Fitting a helical minibinder to the flagellar protein FlbT

A protein surface that mixes greasy side chains with charged ones poses a chemical problem: a binder must cover the former while leaving the latter either water or a suitable partner. The site studied here, on the flagellar protein FlbT from Hydrogenophilales, was such a surface. All structures were predicted, and every effect on binding was computed from them rather than measured.

Target sequence: MPLRLTLRPREKFFLNGAVVVNGETRAELTLLNDAAILREKDILSEAAVDTVCKQVYFLVQLIYIDPRNLADYQAKLGEALAHVAQSIPAAMSDLEQIRVSISEGDYYHALKIARKLISIERELLDHAE

Starting binder, an 87-residue minibinder: SAFAIHAAYSGLSTEEYADSTVDELADRFERGIERGPRAALREARRVLNALEFLQSVHGEYLSPENLERIEEFKRRLRRAIRELAAQ

Predicted starting complex, target first:
Amino acid sequence: MPLRLTLRPREKFFLNGAVVVNGETRAELTLLNDAAILREKDILSEAAVDTVCKQVYFLVQLIYIDPRNLADYQAKLGEALAHVAQSIPAAMSDLEQIRVSISEGDYYHALKIARKLISIERELLDHAE
Amino acid sequence: SAFAIHAAYSGLSTEEYADSTVDELADRFERGIERGPRAALREARRVLNALEFLQSVHGEYLSPENLERIEEFKRRLRRAIRELAAQ
């Protein structure tokens, strides 16, 4: 199904290995087939990766934007998933869905679940304060 | 590489992006120190975790100068963690 994107002036986003910047005016794009896309709000930078759930998200992000190097990231993702399982046992179903999604090549779905994990972790850390 | 893509998104070379990442983490630790020993300990642990993860995932793309800077910062953080955790 086509994906429609509305871009703000000067908005940057990731598209299939390229960093794209919009021009001076609002633009509408329609993607007619599948592509790896990350909007600014979806990108987690290296400096922000300071918890294990953010490590999971970041590794899935890398797989999504650079799937040719999946093997390089899989062992590290497995380690990070194991740490989340120890820290947040209630997340086991979500962790399994991430593993399944990666095995099926559905990296965007895995990324959405990983974002949910960050929210759960944030709630837990906020309660501990 | 994915590291180069993130550098491009920031408008930086890969060496500049690595330095900027370390700068940001150093600023976080400094702000933690200013808030007190409990905050300093928390930020030191989180910043150390972020640096170790950066090296783990992107180490082969870091220049010798980047790595030297990171290793020096990690030593400072480990020392701070030992001292603050002992209180």

The binder met the target with three helices. The first reached strand residues such as the target's K12, F14 and V19, the second lay by its E46, A47 and D50, and the third extended to its helical F58 and L59. Each design mutated the incumbent, the best binder so far, and was compared with it.

The A50Y variant was predicted to bind far worse and was dropped. In the binder's third helix, the small alanine had rested against the target's D50. With tyrosine, no reliable binding arrangement emerged, so its contacts could not be read. A plausible inference is that the ring needed more room than this spot offered.

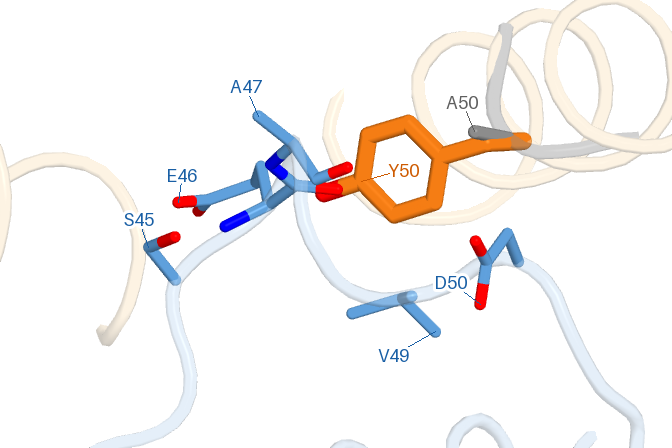
A50Y laid onto the earlier design's pose, with the old side chain gray, the new one orange, and target residues including E46, A47 and D50 blue. Throughout, dashed lines are the polar contacts of just the one model drawn; the discussion ignores those that don't recur across predictions.

Predicted binding after F53L fell sharply. The phenylalanine, also in the third helix, had nestled among the target's V49, Q55, F58 and L59. Leucine kept only F58 of these and touched E46 instead, while contacts shifted elsewhere. Although still hydrophobic, it was probably too small to span the patch that the flat ring had covered.

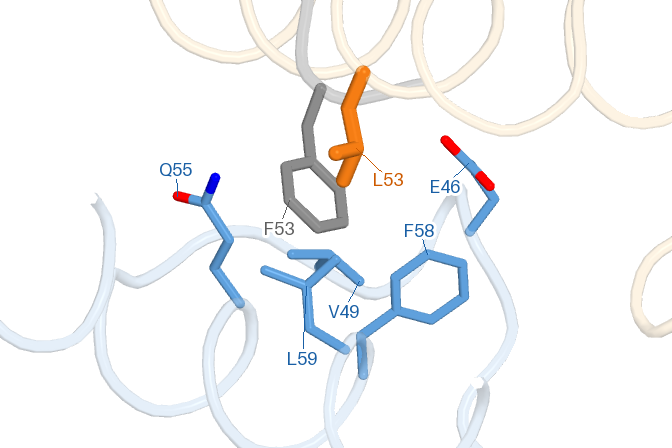
F53L beside the target's E46, V49, Q55, F58 and L59.

With Y9H in place, the binder matched the incumbent in predicted binding. The first-helix tyrosine had lain against the target's K12, V19 and I43, with a backbone hydrogen bond to K12. Histidine preserved all of this and also reached E40, so a smaller, more polar ring seemed adequate. With no advantage, the mutation was not kept.

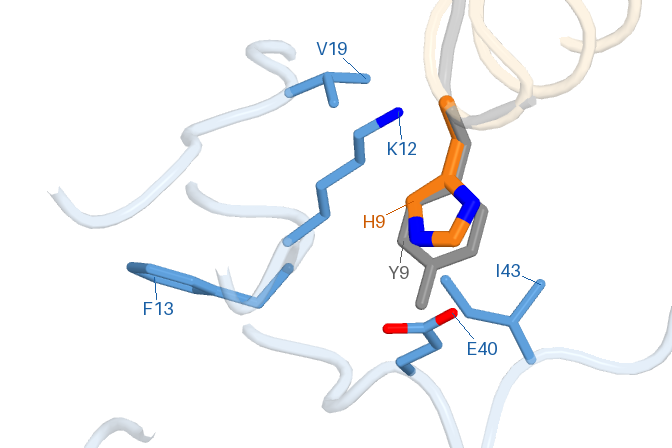
Y9H among the target's K12, F13, V19, E40 and I43.

For R46E, the model indicated impaired binding. This third-helix arginine had formed a salt bridge with the target's D50, despite lying near the positive K54. Glutamate gave up that bridge and put a negative charge beside D50, a repulsion that likely explains the setback.

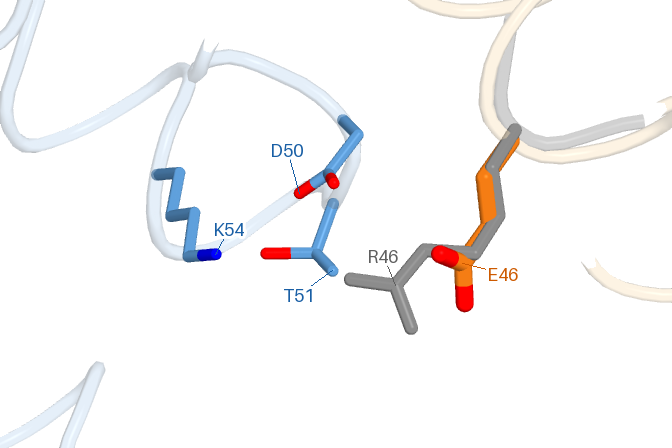
R46E near the target's D50, T51 and K54.

The F3A variant brought neither gain nor loss in predicted binding. Phenylalanine in the first helix had touched the target's E46, whereas alanine had no lasting contact. A ring against a charged side chain had apparently contributed little. A hydrogen bond from the binder's H6 to the target's E46 also vanished, without evident cost.

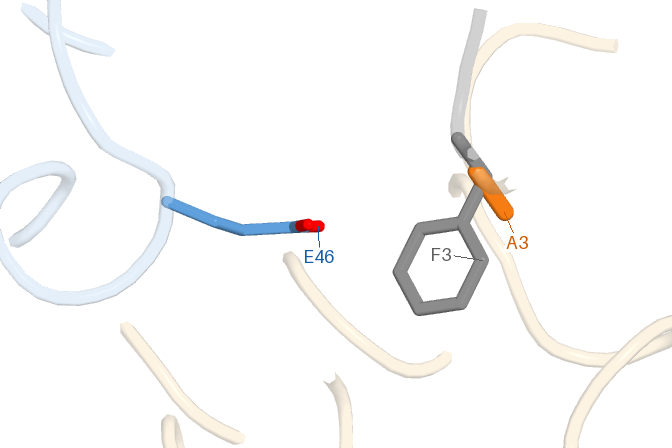
F3A and the target's E46.

Computed binding after F53Y was reduced. Tyrosine retained the phenylalanine's contacts with the target's V49, Q55, F58 and L59 and added a hydrogen bond to the backbone of Q55, so the contacts alone did not explain the decline. Perhaps the bond failed to repay the cost of stripping water from the hydroxyl in a largely nonpolar patch.

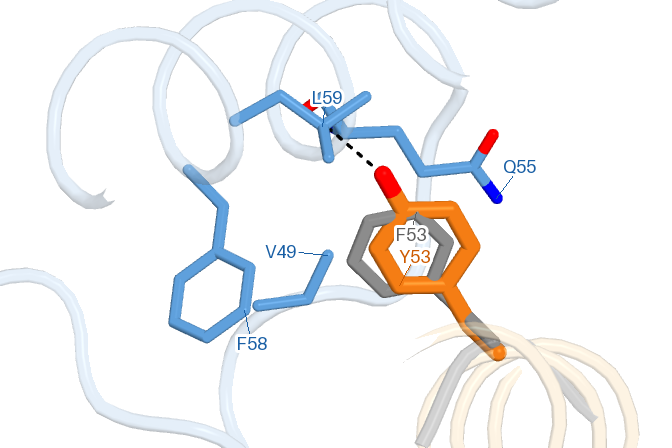
F53Y with the target's V49, Q55, F58 and L59.

Carrying E24Q, the binder was expected to perform about as well as the incumbent. Glutamate and glutamine at this second-helix position both leaned on the target's A47. An alanine side chain offers no partner for a charge, which may be why removing one made little difference.

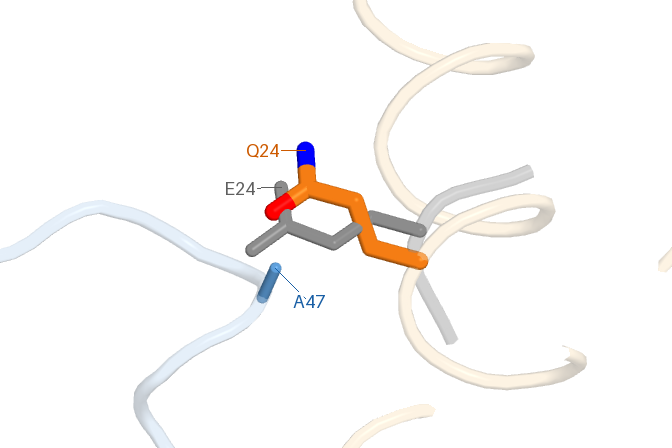
E24Q next to the target's A47.

The prediction for E24M was essentially unaltered binding. Methionine touched the target's A47 just as glutamate had. Acidic, neutral polar and hydrophobic side chains had now fared alike here, suggesting a peripheral contact with little chemical preference.

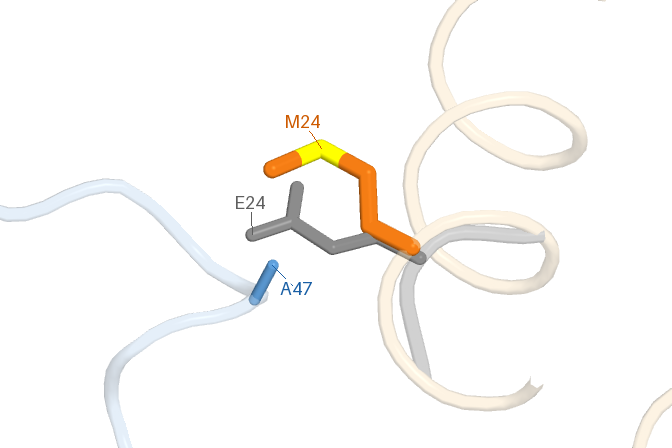
E24M next to the target's A47.

The L25M variant was likewise modelled as no better and no worse. One step along the second helix, flexible methionine took over leucine's contact with the target's A47. The salt bridge between the binder's R46 and the target's D50 disappeared, as did that arginine's proximity to K54. This hinted that R46E had suffered more from introducing an acid than from losing the bridge.

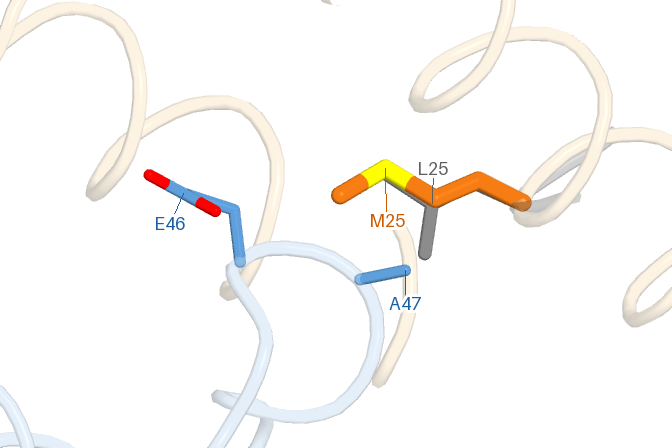
L25M beside the target's E46 and A47.

Predicted binding after R28G dropped steeply. This second-helix arginine had made its own salt bridge to the target's D50. Glycine held no stable contact, and the binder's A50 also came away from D50. The charge pair may have anchored this region, although glycine also tends to loosen helices, and this design could not separate the two effects.

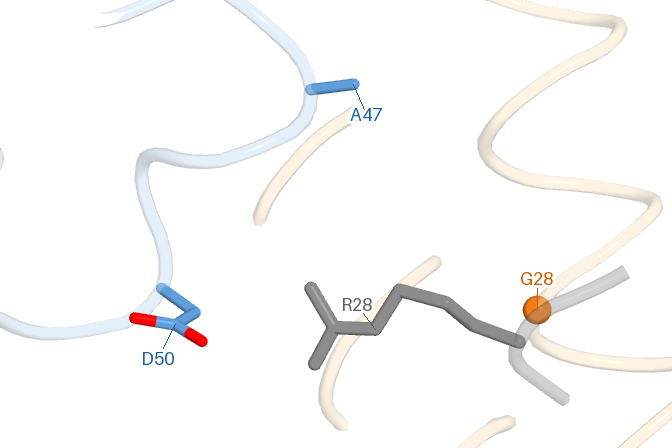
R28G near the target's A47 and D50.

With F53K in place, the binder fell far below the incumbent in the predictions. Where phenylalanine had covered the target's V49, Q55, F58 and L59, lysine left the model unable to settle on a complex. Burying a charge there would presumably be costly. Taken with leucine and tyrosine, this pointed to a need for both aromatic size and nonpolar character.

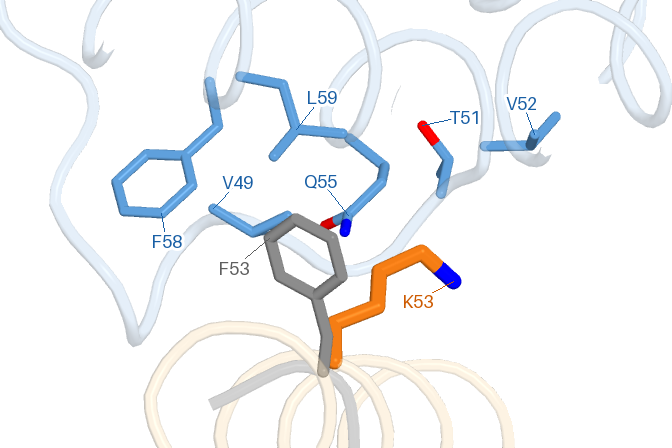
F53K with target residues including V49, Q55, F58 and L59.

Modelling of N49L indicated improved binding, and this design became the incumbent. The third-helix asparagine had only grazed the target's D50 and Q55, whereas leucine settled against D50, T51 and Q55. Even polar residues have carbon surfaces, and leucine probably covered these more effectively. The gain came although the binder's R46 lost its salt bridge and H6 its hydrogen bond to the target's E46.

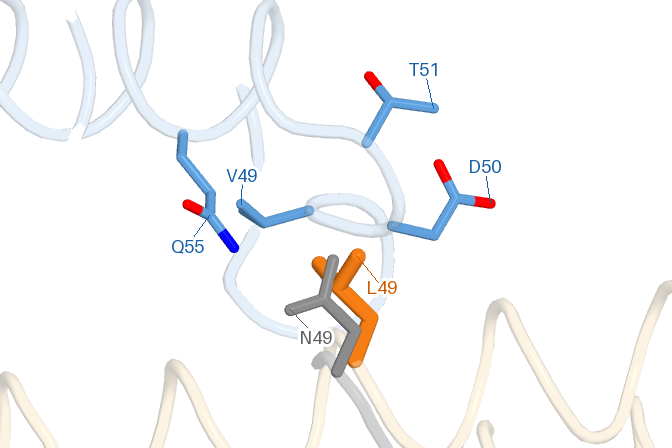
N49L among the target's V49, D50, T51 and Q55.

The H6F variant, built on N49L, was predicted to bind better and took over as the incumbent. In the first helix, histidine had touched the target's F58 and hydrogen-bonded to Q61. Phenylalanine gave up that bond but lay against F58, Q61, L62 and I65. Fuller coverage of this hydrophobic helix face apparently outweighed the polar interaction. The backbone hydrogen bond between the binder's Y9 and the target's K12 was also absent from this model.

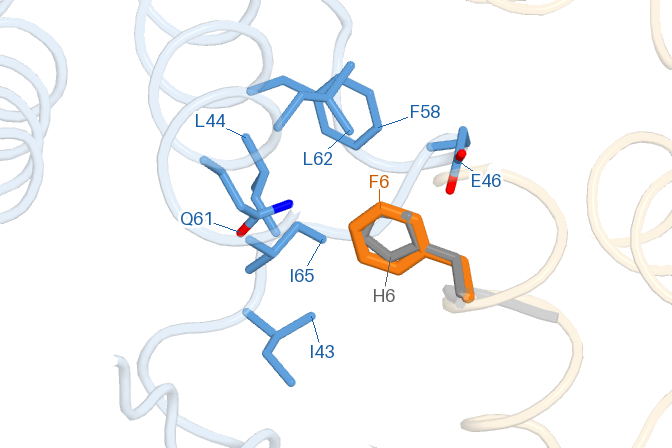
H6F with target residues including F58, Q61, L62 and I65.

Expected binding after Y9L, added to N49L and H6F, was about unchanged. Leucine kept tyrosine's packing against the target's K12, V19 and I43 and added F13, while other contacts came and went. Since histidine had also served, this position seemed to need moderate bulk more than a particular ring. Tyrosine stayed.

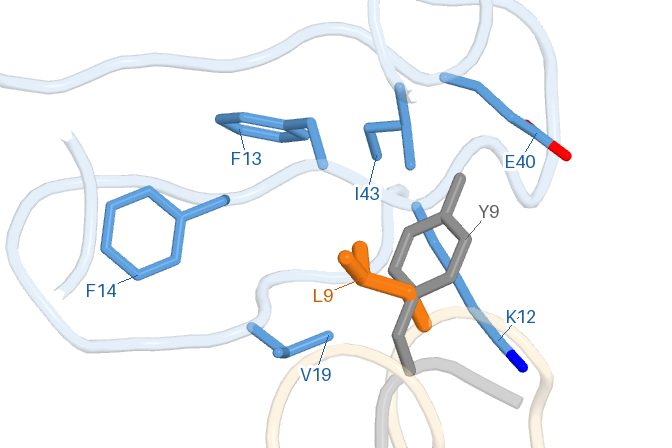
Y9L with target residues including K12, F13, V19 and I43.

With V57I in place, the binder drew level with the incumbent in computed binding. Valine and isoleucine at this third-helix position both touched the target's K76, so the extra carbon found no new partner. Some contacts with the target's E46 lapsed without apparent penalty, and valine was retained.

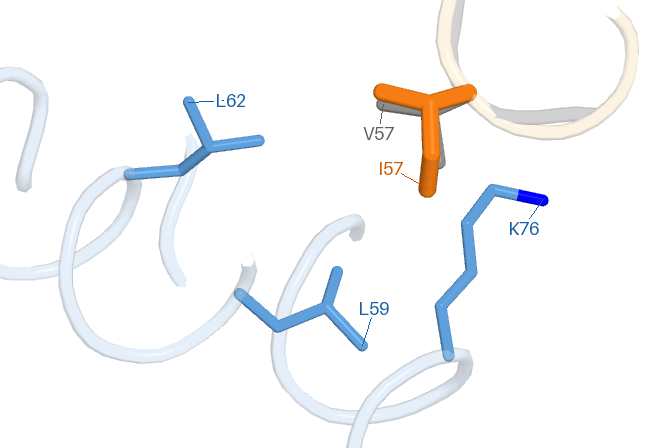
V57I near the target's L59, L62 and K76.

The model's verdict on L54N was binding of about the same strength. The third-helix leucine had rested on the target's E46, and asparagine hydrogen-bonded to it instead. Meanwhile the binder's Y17 lost its own hydrogen bond to E46, so one polar interaction may simply have replaced another. The mutation was not carried forward.

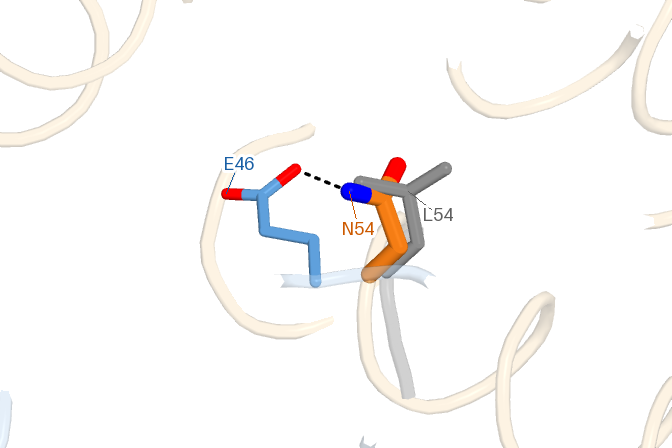
L54N and the target's E46.

The best design overall combined N49L and H6F. It was predicted to bind far better than the starting binder, with a confidently modelled interface. Its final model again showed the salt bridge from the binder's R46 and the backbone hydrogen bond involving Y9, a reminder that individual bonds can flicker between predictions.

Final sequence: SAFAIFAAYSGLSTEEYADSTVDELADRFERGIERGPRAALREARRVLLALEFLQSVHGEYLSPENLERIEEFKRRLRRAIRELAAQ

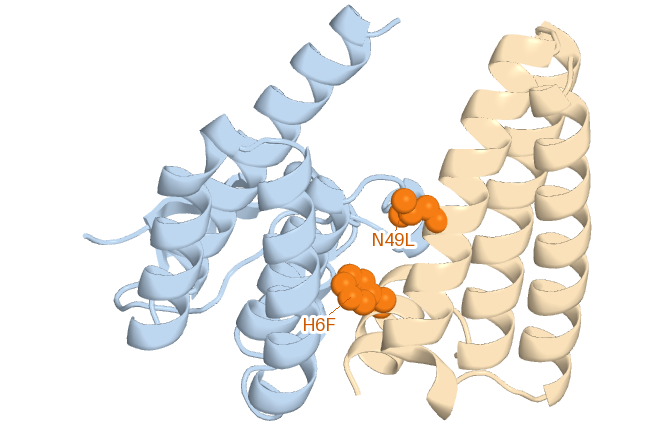
The whole final complex, with the target pale blue, the binder pale orange, and the side chains of H6F and N49L as orange spheres.

The predictions favored a binder built around nonpolar packing: phenylalanine at position 53 over the target's V49, Q55, F58 and L59, phenylalanine at position 6 against its F58, Q61, L62 and I65, and leucine at position 49 against its D50, T51 and Q55. Around the target's D50, they favored arginine at binder position 28, arginine over glutamate at 46, and a small side chain at 50. Binder positions 3, 9, 24, 25, 54 and 57 tolerated the substitutions tried without rewarding them. The changes to avoid, by these predictions, were a smaller, hydroxyl-bearing or charged side chain at binder position 53, a bulky ring at 50, an acid at 46 and glycine at 28.